Researcher: The target is a RelE/StbE family mRNA interferase toxin from Gammaproteobacteria: MRVRWLALALRDLEGITDYIAQDSPGAALRMADRIELCVQGLERHPEQGRAGRVSSTRELVVTSTPYLVVYRLNTQSVDILRVLHGAQQWPPGGS

The starting binder is a nanobody, numbered sequentially along its chain: DVQLVESGGGLVQPGGSLRLSCAASESISNSFQMAWYRQGPGEQRELVAVIFFGDRTFYADSVKGRFTISRDNAKNMVYLLMSNLRPEDTAVYYCNRSENAPWGQGTQVTVSS

Where does it sit?

Modeller: On a largely helical face. The binder's Phe32, Phe52 and Phe53 cover the target's Leu10, Leu13 and Leu29. Around them, binder Arg56 pairs with target Glu14 and Asp18, and binder Arg97 with target Asp33 and Glu36. All structures and outcomes here are computed, not measured. Each design is compared with the baseline, the best so far.

Researcher: What do F32Y, R97Q and N100Y do together?

Modeller: The design ranks worse. In CDR1, Tyr32 only grazes the target's Leu13 and Glu36, where phenylalanine rested firmly. In CDR3, Gln97 gives up both salt bridges, and Tyr100 lies against target Asp33 without asparagine's hydrogen bond. Any of these losses could matter.

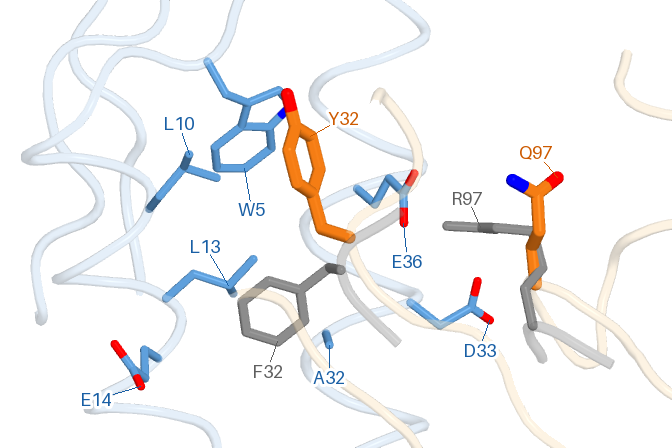
F32Y and R97Q near target Leu13, Asp33 and Glu36, with old side chains gray, new ones orange and target residues blue. Each close-up shows one of several predicted models, with close polar atoms joined by dashes; a bond that most other predictions lack is treated as absent in the text.

Researcher: And Q33L, R56T and S98T?

Modeller: They come out far behind in the prediction, with no reliable placement of the binder. Originally, Gln33 touches target Leu29, Arg56 in CDR2 pairs with two acids, and Ser98 hydrogen-bonds to target Asp33. Which change is responsible is unclear.

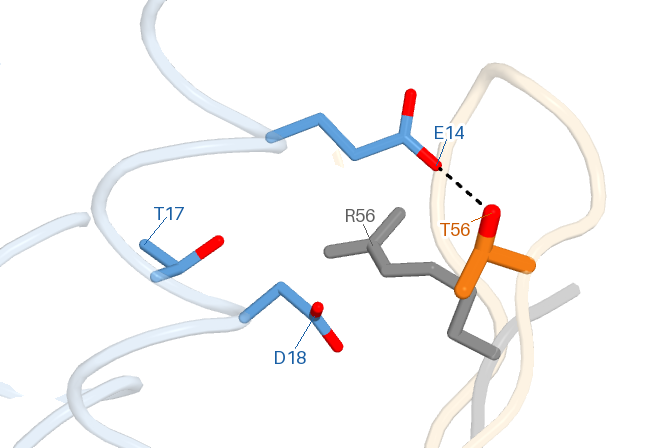
R56T beside target Glu14, Thr17 and Asp18.

Researcher: What about N30S in CDR1?

Modeller: It is predicted to be tolerated, ranking about level. Neither side chain keeps a lasting contact with the target, and the baseline stays.

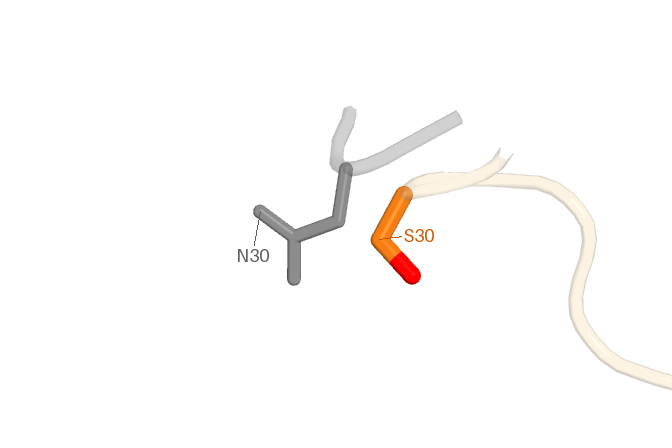
N30S, with no target residue near enough to draw.

Researcher: F58A in CDR2?

Modeller: That is predicted to bind better and becomes the baseline. Phenylalanine lies on the target's Ala21 and Pro25, while alanine keeps only Pro25. Binder Arg97 also loses its salt bridge to Asp33. The contacts don't explain the gain, though the ring may fit awkwardly here.

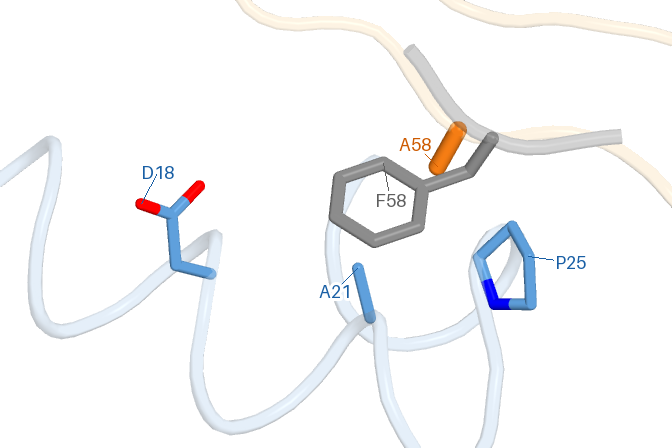
F58A near target Asp18, Ala21 and Pro25.

Researcher: How do F53N, R56T and Y59V fare?

Modeller: These CDR2 changes underperform in silico. Asn53 scarcely reaches target Leu10, which phenylalanine covered. Thr56 hydrogen-bonds to target Asp18, but arginine's salt bridges to it and Glu14 are gone. Position 59 skims target Pro25 either way. Lost nonpolar contact and lost charge are both plausible causes.

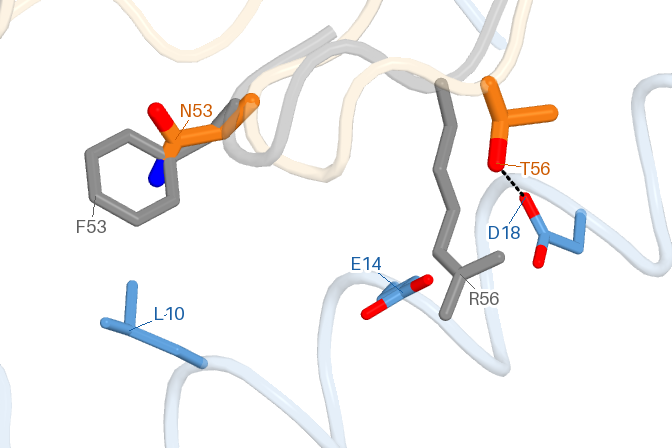
R56T and F53N near target Leu10, Glu14 and Asp18.

Researcher: And S98D alone?

Modeller: It is predicted to be very damaging, leaving no dependable pose. Serine sits against the target's Asp33, so an aspartate would probably put two negative charges side by side.

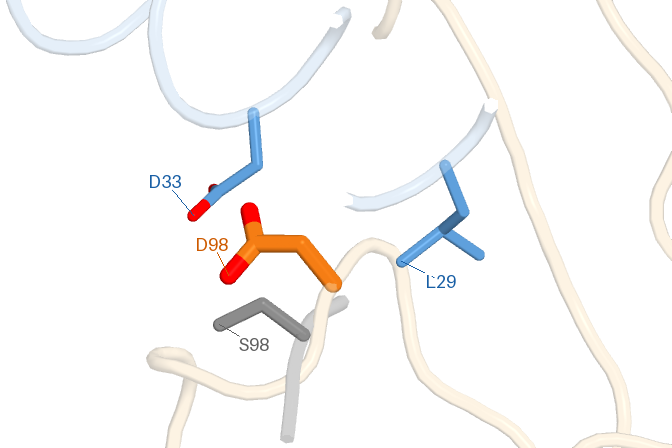
S98D near target Leu29 and Asp33.

Researcher: What does F32L do?

Modeller: It ranks about the same, so the baseline keeps phenylalanine, which now touches target Trp5, Leu10, Leu13 and Glu36. Leucine retains all but Leu10 and gains a backbone hydrogen bond with Glu36, while binder Arg97 pairs with Asp33 again. An aromatic ring seems unnecessary here.

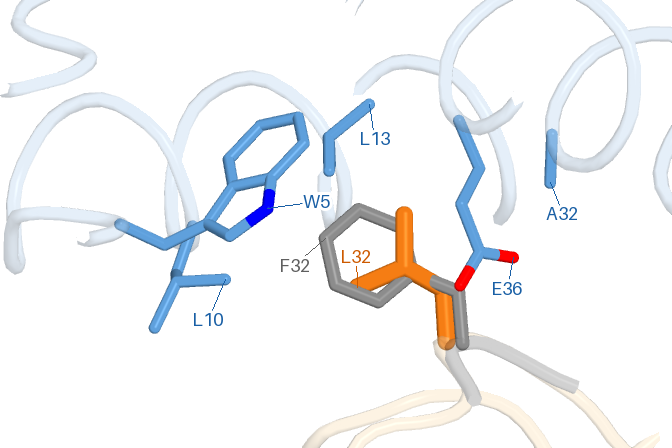
F32L among target Trp5, Leu10, Leu13 and Glu36.

Researcher: How about G54H, T57A and N100R?

Modeller: The design outperforms the baseline in silico and replaces it. In CDR2, His54 hydrogen-bonds to target Glu14, which glycine hardly met, and position 57 remains without steady contact. Arg100 turns a faint touch on target Asp33 into a salt bridge and leans on Leu37. Binder Gln33 gains contact with target Leu29 as Phe52 loses it. Both new partners suit acidic residues, but their contributions can't be separated.

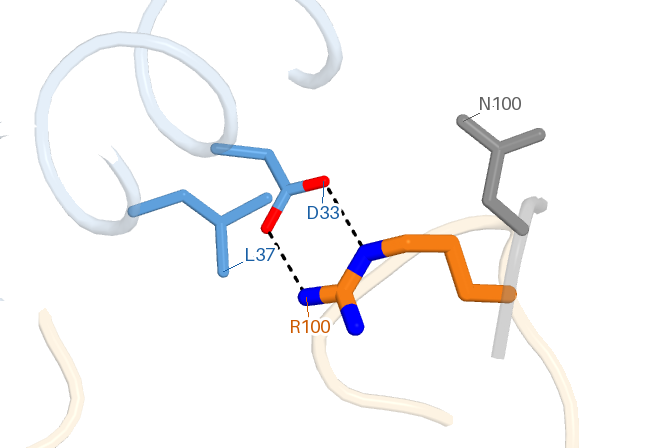
N100R beside target Asp33 and Leu37.

Researcher: H54K, A58V and S98R?

Modeller: They rank far worse. Lys54 loses histidine's hydrogen bond to target Glu14 and finds no stable partner. Val58 adds target Ala21 to its Pro25 contact. Arg98 presses on target Asp33, which serine only brushes in this baseline, yet forms no salt bridge. Positive charge near an acid apparently isn't enough.

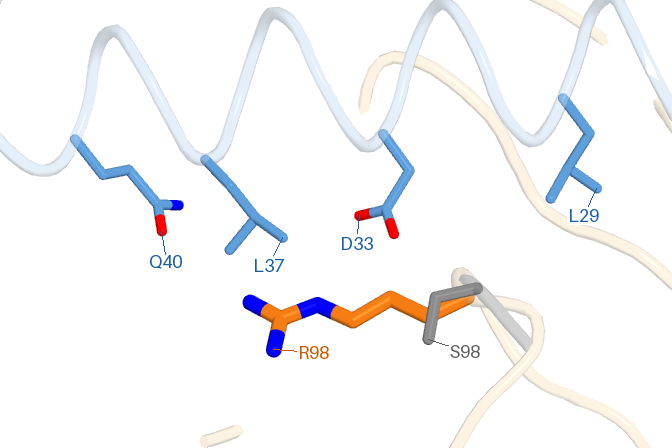
S98R near target Leu29, Asp33, Leu37 and Gln40.

Researcher: What happens with F53V?

Modeller: It is predicted to be advantageous and is carried forward. Phenylalanine rests only on target Leu10, whereas valine also meets Leu13 and Glu14. Binder His54 reaches Leu10, Phe52 recovers Leu29, and Gln33 moves from Leu29 to target Ala32. A compact, branched side chain may let the loop settle closer.

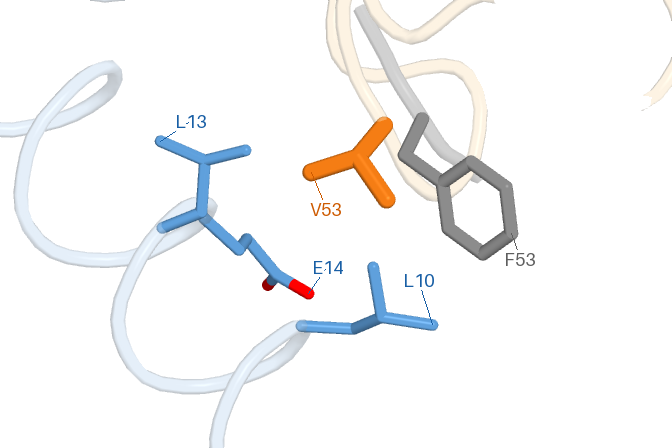
F53V against target Leu10, Leu13 and Glu14.

Researcher: And S29F, F32L and A58R?

Modeller: This design comes out ahead in the prediction and becomes the baseline. Position 29 in CDR1 has no persistent target contact before or after. Leu32 again keeps target Trp5, Leu13 and Glu36 while dropping Leu10. Arg58 holds alanine's contact with target Pro25, adds Ala21 and forms a salt bridge with Asp18. Since F32L was neutral earlier, arginine is a plausible source of the gain, though it isn't isolated.

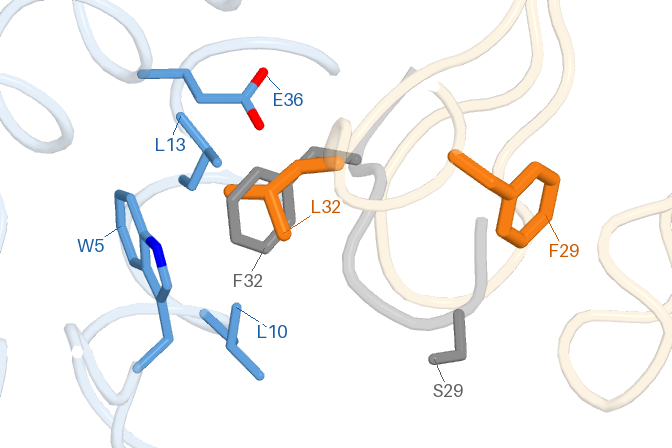
F32L and S29F, with target Trp5, Leu10, Leu13 and Glu36.

Researcher: What about F52Y in CDR2?

Modeller: It is predicted to bind much worse. Tyrosine keeps phenylalanine's contacts with target Thr17, Ala28 and Leu29, adds Ala21 and hydrogen-bonds to the backbone of Pro25. Those contacts don't account for the drop. Perhaps fitting a hydroxyl into this mostly nonpolar patch costs more than the bond repays.

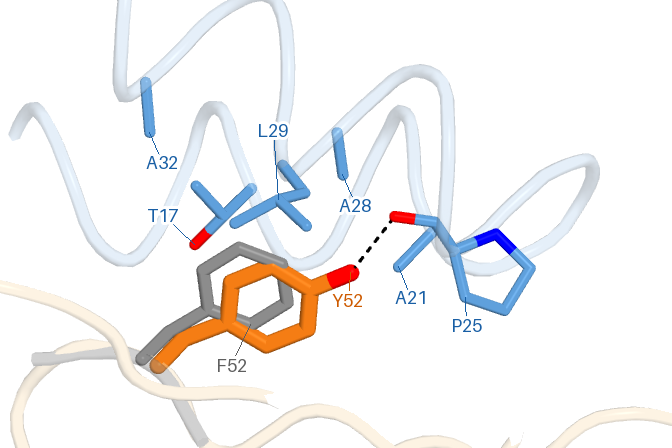
F52Y among target Thr17, Ala21, Pro25, Ala28 and Leu29.

Researcher: L32Y, V50N and S98G?

Modeller: They underperform badly in silico, and no convincing pose emerges. In the baseline, Leu32 covers target Trp5 and Leu13, Val50 in CDR2 touches target Leu29, and Ser98 meets target Asp33. Adding polarity at two nonpolar contacts and loosening CDR3 with glycine could each contribute.

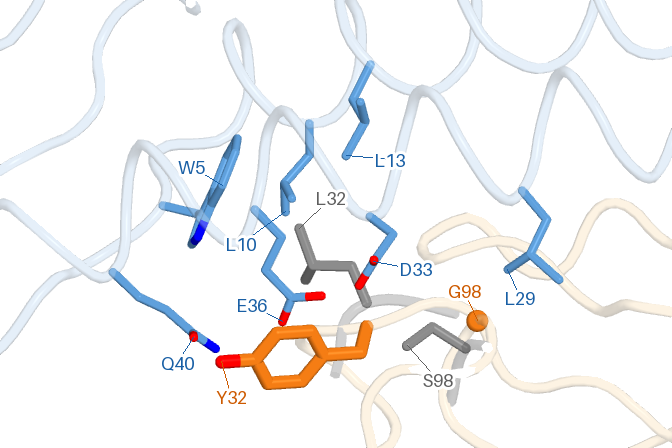
L32Y and S98G laid onto the baseline's pose, near target Trp5, Leu13, Asp33 and Glu36.

Researcher: How does F52Y do with R56K and Y59M?

Modeller: The combination falls far behind in the prediction. Tyr52 leaves target Ala28 and Leu29, keeps Thr17 and hydrogen-bonds to Asp18. Lys56 retains arginine's salt bridge to Asp18 and adds one to target Glu14, while Met59, like tyrosine, only skims target Pro25. F52Y alone could explain the result, so lysine is hard to judge.

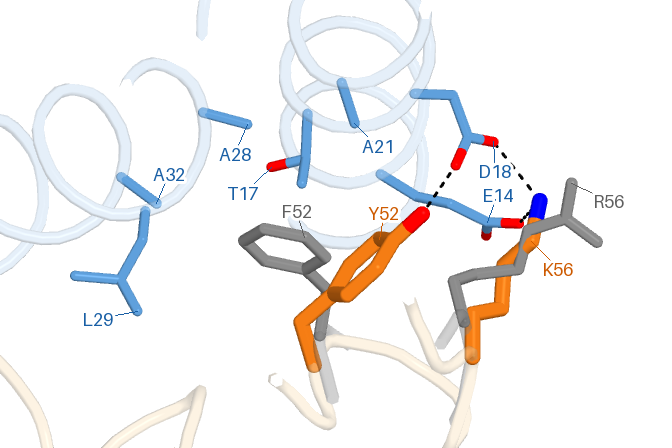
F52Y and R56K near target Glu14, Thr17, Asp18 and Leu29.

Researcher: And F52Y with Y59L and R100Y?

Modeller: That ranks much worse. Tyr52 keeps only target Thr17, and Leu59 loses the light touch on target Pro25. Tyr100 gives up arginine's salt bridge to target Asp33 and its contact with Leu37. Binder Leu32 and Val53 also slip off target Leu13, so contact thins across the site.

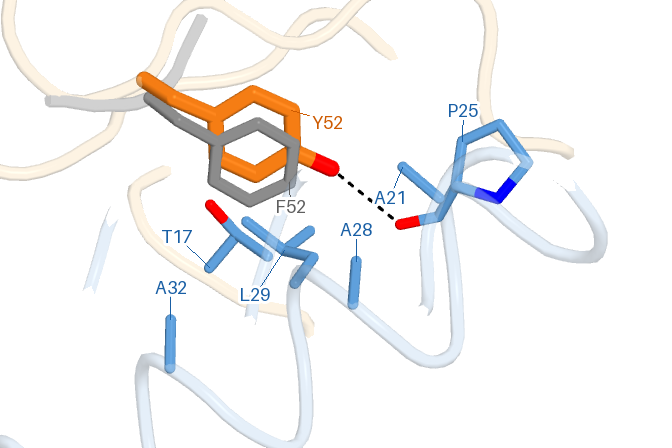
F52Y near target Thr17, Ala28 and Leu29.

Researcher: What does V53P do?

Modeller: It is predicted to be highly damaging. Valine here rests on target Leu13 and Glu14, but proline meets only Leu10, and binder His54 stops lying against Glu14. Proline's constrained backbone probably reshapes the loop.

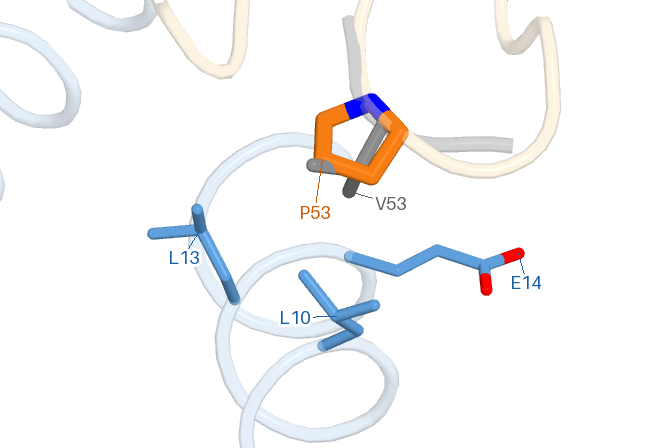
V53P near target Leu10, Leu13 and Glu14.

Researcher: Which design is best overall?

Modeller: The one carrying S29F, F32L, F53V, G54H, T57A, F58R and N100R. It ranks far better than the start, with a confidently predicted interface: DVQLVESGGGLVQPGGSLRLSCAASESIFNSLQMAWYRQGPGEQRELVAVIFVHDRARYADSVKGRFTISRDNAKNMVYLLMSNLRPEDTAVYYCNRSERAPWGQGTQVTVSS

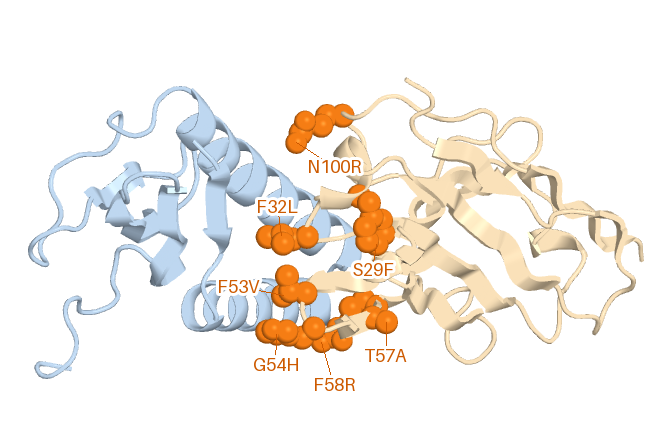
The whole final complex, with the target pale blue, the binder pale orange and side chains that differ from the start as orange spheres.

Researcher: What does this target want from a binder?

Modeller: The predictions favor a nonpolar centre bordered by partners for the target's acids. In the centre, they favor binder Phe52 against target Thr17, Ala28 and Leu29, with Val50 alongside, and compact Val53 against Leu13 and Glu14. Leucine or phenylalanine at binder position 32 covers target Trp5 and Leu13.

At the border, the best design sets His54 against target Glu14, Arg56 and Arg58 against Asp18, and Arg100 against Asp33. Support for these is less direct, because those positions gained or lost these residues only alongside other changes. Small, neutral Ser98 is worth keeping, as every design replacing it ranks far worse.

The clearest things to avoid are tyrosine at 52, proline at 53 and aspartate at 98, each predicted to be very damaging alone. Extra contacts are no guarantee either: F52Y adds them and ranks far worse, while F58A sheds them and ranks better.